# A nanobody against microsporidian RPABC1, mutation by mutation

The starting design is a nanobody that sits against its target using all three binding loops (CDR1 to CDR3) and part of its framework. The target is RPABC1 from Microsporidia, a subunit shared by RNA polymerases I, II and III. All structures and binding outcomes here are computed predictions, not measurements.

Target sequence: MDNAWHTTHLCRETVIEMLQDRGYISNRTTKSLSLQEFMHEYSNALQDRSTIKMLVLHSKTNEQLVCHFFDEAKVGLKALKLTIEGILSQKIENVVLVCKEGLSPAGAKFVAEFKNVEVFKEKELLFNVTKHMLVPKHRILEYEEKCKLLECRRIKESQLPRMLITDRIARHFGAKRGDVFEIVRSSETAGESLYYRIVV

Starting nanobody: QLQLVESGGGLVQPGGSLRLSCEASGFSISVYYMGWYRQAPGKQRELVAFIRRNGNTNYADSVKGRFTISRDNAKNTVYLQMNSLRPEDTAIYYCAAISRGIYSTPDYWGKGTPVTVSS

In silico complex, binder last:
Amino acid sequence: MDNAWHTTHLCRETVIEMLQDRGYISNRTTKSLSLQEFMHEYSNALQDRSTIKMLVLHSKTNEQLVCHFFDEAKVGLKALKLTIEGILSQKIENVVLVCKEGLSPAGAKFVAEFKNVEVFKEKELLFNVTKHMLVPKHRILEYEEKCKLLECRRIKESQLPRMLITDRIARHFGAKRGDVFEIVRSSETAGESLYYRIVV
Amino acid sequence: QLQLVESGGGLVQPGGSLRLSCEASGFSISVYYMGWYRQAPGKQRELVAFIRRNGNTNYADSVKGRFTISRDNAKNTVYLQMNSLRPEDTAIYYCAAISRGIYSTPDYWGKGTPVTVSS
């Protein structure tokens, strides 16, 4: 079996789960498929990865997000400008880009200008990191929830345990600096325990 | 340095109007959602009005029809027009910039401008 089909399929399935975990509504472009179903429905995906593009709406905010897959191993400035400016001209609020190996230096500099664009390499999307049995359930607190937590415990943000913004879990949820994760850990003796970490 | 600076607050009688301004420096508001929050004494800070990058707006139920948020990306400024003011609108008003998610933690906050509505 062609490893490229398997890799592309795994990345697509991981992105589907990631978008669901962020609160986006599933649709035709984010329908989970077996490898064989994927190959039949997206038969041109290895020749033109733009065909597996996803467009989704957030269930609570109605924000739109586009996930775009690039063909290039290393994506240059020209392709990035064309793609990002095209998406933003359609007034789509958020962008996730999937690259096989990464961006050129000029491309990376360009993308850094946008607060609403995220970039993933295929290596980072081969499996959903939140589904590992040793990883407890995570969710980002809304701002009001964060404020209530800090007030109730009479603590400052600086007193919370930290999580790096580069952490794979933080990236899965699209976390920003200052976000607080609520972490639910189960035990046979205590039931559920709540832990909190601030993204830095 | 990155700043949001509010102005236009003050003392006003019930039924009056005020126009708040928030000017950003060190970054462009065009790539952010912009919001106005307020905090009354002894209460939590709450969202009052929000304007997306595309111009769509959201308002708290308590201010719908009385307050209007707008943005001027060329002047790097966001406004809150407050009409028909009530004593319950008394609070410190804060400007905020949010990169993603209207209910998520804002990336930047202003220092706040006080608004007092009393006779």
């Amino acid at each position: 079996m062609d490893n490229a089909w398997h890799t592309t399929h795994l990345c697509r399935e991981t992105v589907i789960e990631m978008l669901q975990d962020r609160g986006y509504i599933s649709n035709r472009t984010t329908k989970s498929l077996s490898l064989q179903e994927f190959m039949h429905e997206y038969s041109n995906a290895l020749q033109d990865r733009s065909t597996i593009k996803m467009l989704v709406l957030h269930s609570k905010t109605n924000e739109q997000l586009v996930c775009h897959f690039f063909d290039e191993a290393k994506v240059g400035l020209k392709a990035l400008k064309l793609t990002i400016e095209g998406i933003l001209s359609q007034k789509i609020e958020n962008v996730v880009l999937v690259c096989k190996e990464g961006l050129s230096p000029a491309g990376a500099k360009f993308v850094a200008e946008f607060k609403n664009v995220e970039v993933f390499k295929e290596k980072e999307l081969l499996f959903n990191v939140t589904k590992h049995m040793l990883v407890p359930k995570h969710r980002i607190l809304e701002y009001e929830e964060k404020c209530k937590l800090l007030e109730c415990r009479r603590i400052k943000e600086s007193q919370l345990p930290r999580m790096l913004i580069t952490d794979r879990i933080a990236r899965h949820f699209g976390a920003k600096r200052g976000d607080v994760f609520e972490i639910v850990r189960s035990s046979e003796t205590a039931g559920e325990s709540l832990y909190y970490r601030i993204v830095v | 340095q990155l700043q949001l600076v509010e102005s236009g607050g003050g003392l006003v009688q019930p039924g009056g109007s005020l126009r708040l301004s928030c000017e950003a420096s060190g970054f462009s508001i065009s790539v952010y959602y912009m919001g106005w929050y307020r905090q009354a004494p002894g209460k939590q800070r709450e969202l009052v009005a929000f304007i997306r990058r595309n111009g769509n707006t959201n308002y708290a139920d308590s201010v719908k029809g009385r307050f209007t948020i707008s943005r001027d990306n060329a002047k790097n400024t966001v406004y809150l027009q407050m009409n028909s003011l009530r004593p319950e609108d008394t609070a410190i008003y804060y400007c905020a910039a949010i990169s993603r998610g209207i209910y998520s933690t804002p990336d930047y906050w202003g220092k706040g401008t006080p608004v007092t509505v009393s006779s």

Residues are numbered sequentially along each chain, not by an antibody scheme.

CDR3 makes the broadest contact, reaching from the target's Lys60 and Thr61 to its Tyr143 and Lys176. The binder's Tyr37, Thr105, Pro106 and Trp109 gather around that tyrosine. CDR1 and CDR2 lie near target Glu63, Glu93 and Lys115. Each design is built from and compared with the best one so far, called the reference.

## CDR1 and CDR2 around target Glu63 and Glu93

The first design changes the binder's Tyr33 to Asn and Arg53 to Ile. Tyr33 hydrogen-bonds to target Glu63 and rests against it and Glu93, while Arg53 bonds to the Glu93 backbone and touches Asn116. The pair is predicted to be helpful, and this design becomes the reference. Asn33 keeps the bond to Glu63, and Ile53 lies against target Lys91 and Glu93. Isoleucine may suit the carbon stems of those charged side chains, but neither mutation can be credited alone.

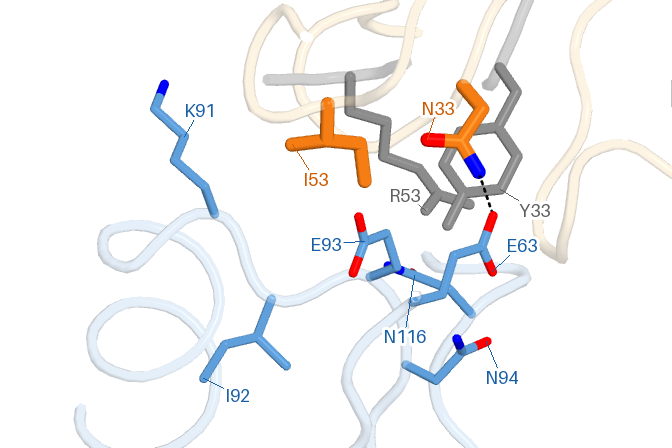
Tyr33 to Asn and Arg53 to Ile near target Glu63, Lys91 and Glu93, with old side chains in gray, new ones in orange and target residues in blue. Throughout, dashed lines are the polar contacts of just the one model drawn; the discussion ignores those that don't recur across predictions.

Next the binder's Asn54, which touches target Lys91, changes to Phe. This is predicted to be helpful and is carried forward. The ring spans target Leu88, Lys91 and Glu93, probably covering nonpolar surface that the small amide leaves exposed.

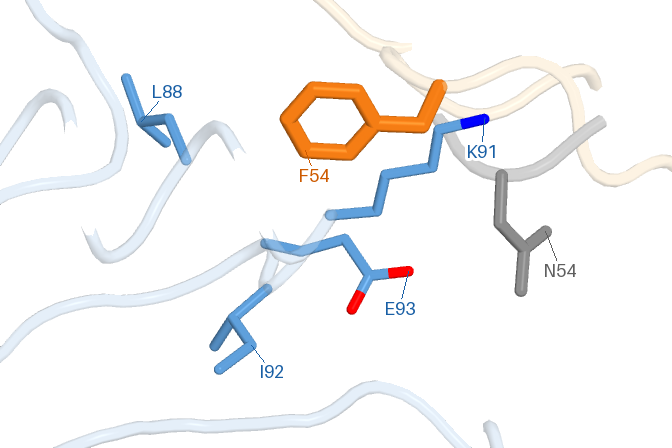
Asn54 to Phe beside target Leu88, Lys91, Ile92 and Glu93.

## The loops facing target Lys91, Tyr143 and Lys176

Another design combines Asn33 to Phe with Thr105 to Pro. Asn33 now only grazes target Glu63, whereas Thr105 rests on target Tyr143 and hydrogen-bonds through its backbone to Lys176. The combination is predicted to be very harmful, and no reliable bound arrangement emerges. Proline may distort CDR3, or phenylalanine may fit poorly beside Glu63; the two effects cannot be separated.

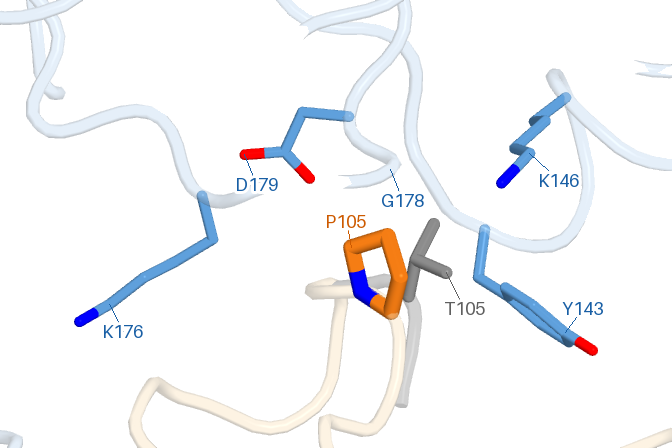
Thr105 to Pro near target Tyr143 and Lys176.

Phe54 to Leu replaces the ring lying across target Leu88, Lys91 and Glu93. The predicted effect is harmful. Leucine reaches only Lys91, which suggests that being hydrophobic is not enough without the breadth of a ring.

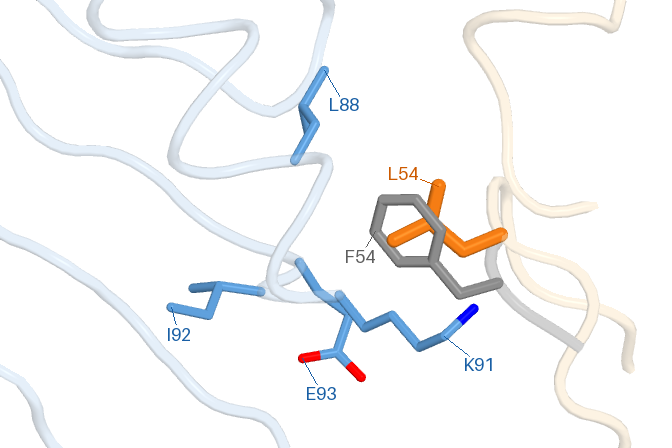
Phe54 to Leu with target Leu88, Lys91 and Glu93.

Phe54 to Tyr adds a hydroxyl to the ring that touches those same three residues. It is predicted to be harmful. Tyrosine keeps target Lys91 and Glu93 but loses Leu88, and the binder's Ser99 and Tyr103 lose contact with target Lys115 and Thr61, respectively. The hydroxyl may be awkward to accommodate here.

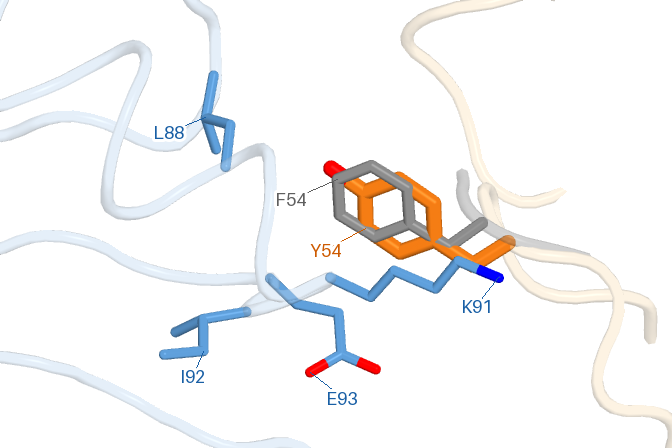
Phe54 to Tyr with target Leu88, Lys91 and Glu93.

In CDR3, Arg100 to Leu removes a residue that hydrogen-bonds to the backbones of target Lys115 and Gly174 and leans on Lys176. This single mutation is predicted to be very harmful, leaving the nanobody without a convincing placement. The site probably prefers a long, polar, positively charged side chain to a short hydrophobic one.

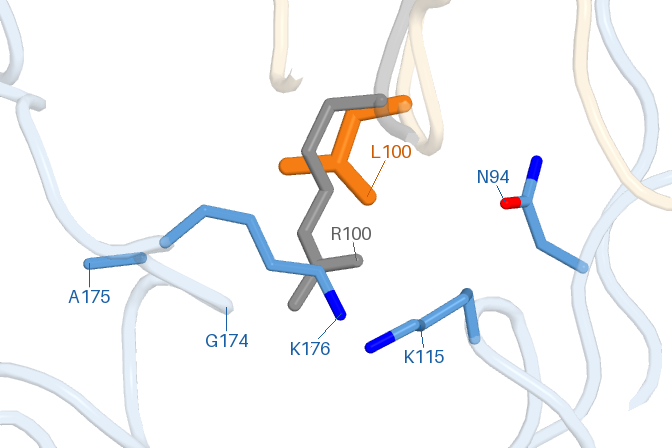
Arg100 to Leu among target Lys115, Gly174 and Lys176.

Phe54 to Gln puts a flexible amide where the ring meets target Leu88, Lys91 and Glu93. The exchange is predicted to be harmful. Glutamine touches Lys91 and bonds to the backbone of target Ile92, while the binder's Arg52 shifts its salt bridge from Glu93 to Glu63. The new hydrogen bond apparently does not repay the lost packing, perhaps because an amide already bonds well to water.

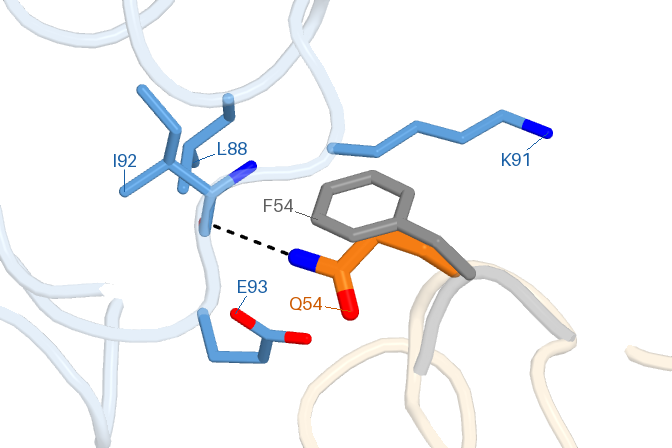
Phe54 to Gln beside target Lys91, Ile92 and Glu93.

## CDR3 and CDR1 near target Glu63 and Lys115

Gly101 to Met is paired with Asp107 to Pro. The glycine only brushes target Glu63, and the aspartate lies against target Lys176. Together they are predicted to be very harmful. Met101 reaches target His58 and Thr61, but Pro107 has no lasting contact. The binder's Arg100 gains a salt bridge to target Glu118, yet sits near the like charges of Arg22 and Lys176. Either mutation could have reshaped the loop unfavorably.

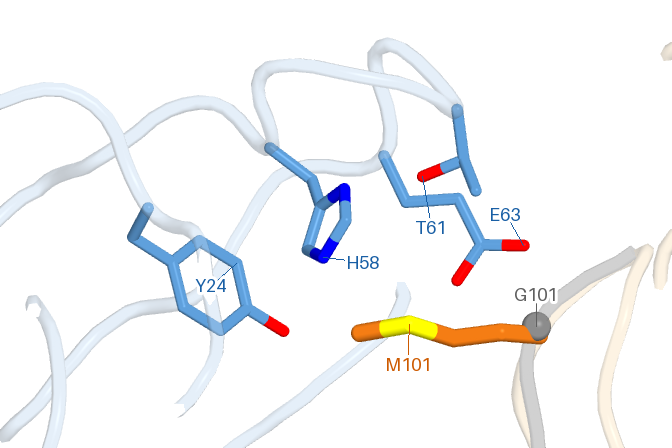
Gly101 to Met near target His58, Thr61 and Glu63.

Val31 to Arg alters a CDR1 residue with only glancing contact to target Glu113 and Lys115. It is predicted to be helpful and joins the reference. Arg31 itself merely skims target Glu113 and Phe114, so the contacts do not explain the gain. Longer-range attraction to Glu113 is one possibility.

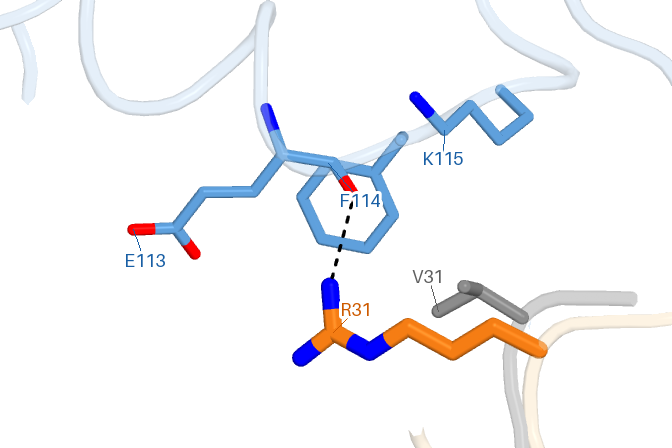
Val31 to Arg near target Glu113, Phe114 and Lys115.

## CDR2 and CDR3, from target Lys91 to Lys176

Phe54 to Tyr is now made in the Arg31 reference, where the ring touches target Lys91 and Glu93. Again it is predicted to be harmful. Tyrosine keeps both contacts and even adds a hydrogen bond to the backbone of target Leu88, so lost contacts cannot be the general explanation. Stripping water from the hydroxyl may cost more than the bond returns.

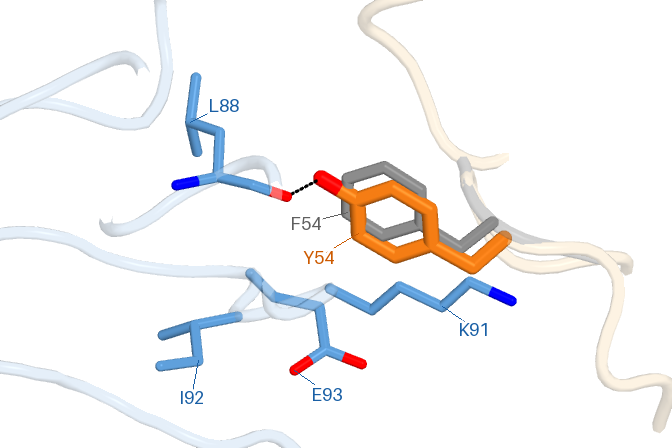
Phe54 to Tyr beside target Leu88, Lys91, Ile92 and Glu93.

Asp107 to Trp replaces a side chain that rests on target Lys176 and forms a salt bridge with it. The mutation is predicted to be harmless but no improvement, so the reference keeps Asp107. Tryptophan finds no steady partner. The binder's Arg100 trades its two bonds to the target backbone for contact with Ile140 and a salt bridge to Asp179, which may compensate. Neither those bonds nor the Asp107 salt bridge appears indispensable.

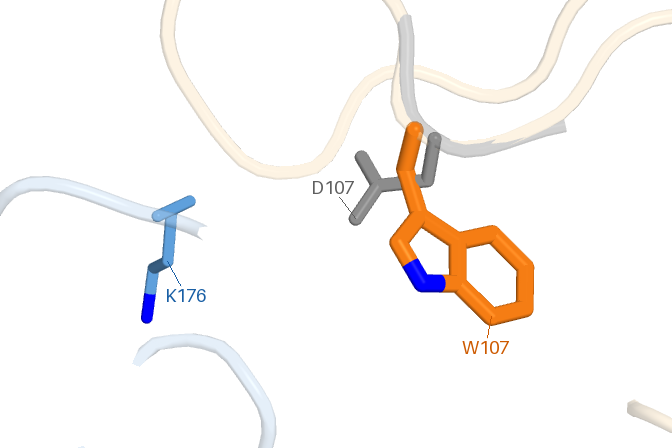
Asp107 to Trp next to target Lys176.

Gly101 to Tyr adds a large ring where the binder scarcely meets target Glu63. The prediction is that this is harmful. Tyr101 touches target Thr61, but the binder's Arg100 loses its bond to Lys115, and Asp107 no longer rests on Lys176. As in the design containing Met101, a new contact comes with losses nearby, suggesting that glycine helps the loop settle into shape.

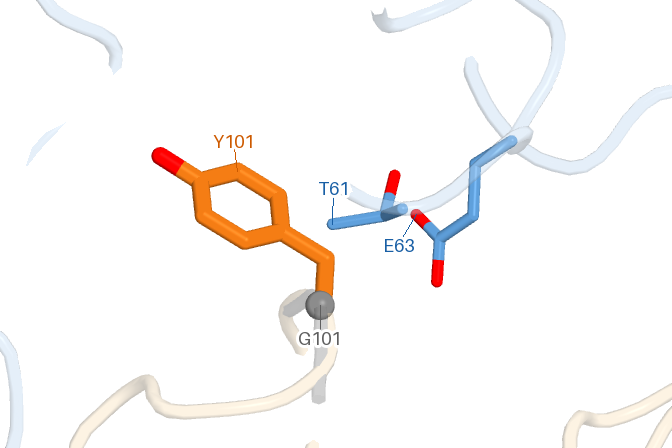
Gly101 to Tyr near target Thr61 and Glu63.

Phe54 to His comes together with Ser99 to Trp. Phe54 lies on target Lys91 and Glu93, and Ser99 on target Lys115. These mutations are predicted to be very harmful, with no dependable complex to inspect. Histidine is smaller and more polar than phenylalanine, and tryptophan may crowd Lys115, so either could be responsible.

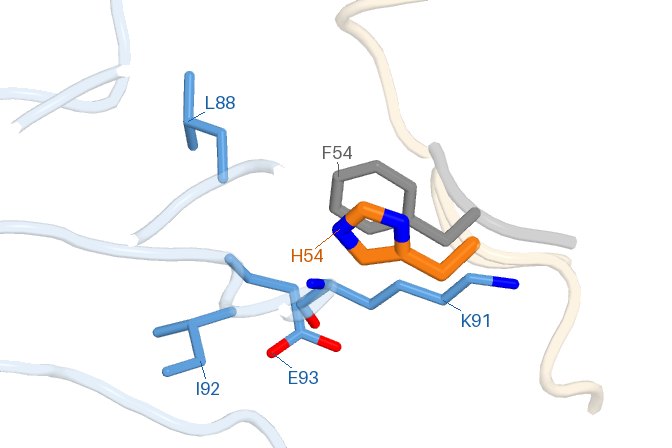
Phe54 to His with target Leu88, Lys91 and Glu93.

Arg100 to Glu is combined with Ile102 to Asn. Arg100 bonds to the backbones of target Lys115 and Gly174 and touches Lys176, while Ile102 sits against target Thr61. The pair is predicted to be very harmful, and the binder's position becomes uncertain. Glutamate cannot donate hydrogen bonds to backbone carbonyls or pair with target Asp179, which fits a preference for arginine, although losing the isoleucine may also matter.

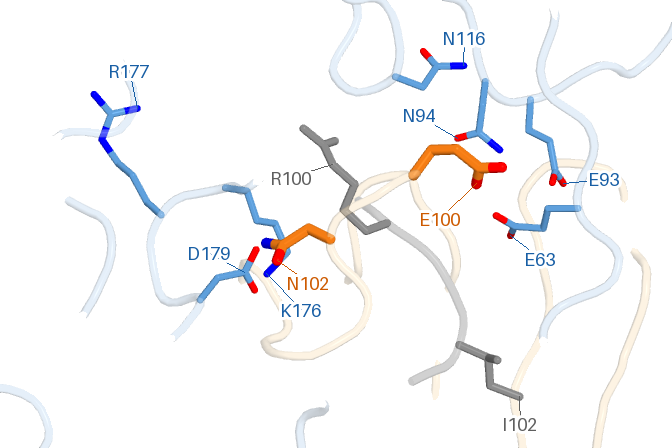
Arg100 to Glu and Ile102 to Asn, overlaid on the reference pose near target Glu63, Lys176 and Asp179.

Ser99 to Asp and Pro106 to Leu change residues that touch target Lys115 and Tyr143, respectively. Their joint effect is predicted to be very harmful, and no trustworthy pose results. Removing proline may loosen the loop beside Tyr143, or aspartate may be hard to accommodate despite the nearby lysine.

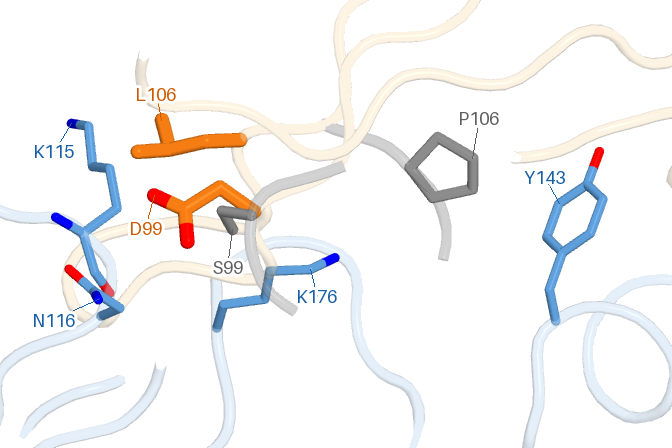
Ser99 to Asp and Pro106 to Leu, overlaid on the reference pose near target Lys115 and Tyr143.

## The whole interface

The best design carries Val31 to Arg, Tyr33 to Asn, Arg53 to Ile and Asn54 to Phe. It is predicted to bind far better than the start, with a confidently modelled interface.

Final nanobody: QLQLVESGGGLVQPGGSLRLSCEASGFSISRYNMGWYRQAPGKQRELVAFIRIFGNTNYADSVKGRFTISRDNAKNTVYLQMNSLRPEDTAIYYCAAISRGIYSTPDYWGKGTPVTVSS

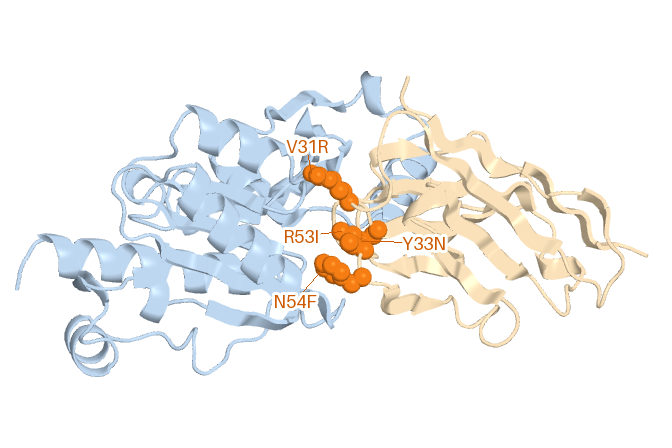
The final complex, with the target in pale blue, the binder in pale orange and side chains that differ from the start as orange spheres.

The predictions favor a flat, nonpolar ring at binder position 54, against target Lys91 and Glu93: Phe does better than Asn, Leu, Gln or Tyr. They also favor Arg over Val at 31, and Asn33 with Ile53 as a pair, although none of these three makes a firm contact in the final model.

CDR3 carries most of the modelled interface. It is best served by arginine at 100, near target Lys115, Gly174 and Lys176, and by glycine at 101, while position 107 accepts either Asp or Trp. The binder's Tyr103, Thr105 and Pro106 join framework Tyr37 and Trp109 around target Tyr143, though none is tested alone.

The predictions argue against polar groups at 54, loss of the arginine at 100 and bulk at 101. They also suggest caution in replacing Ser99, Ile102, Thr105 or Pro106, where the evidence comes only from paired mutations.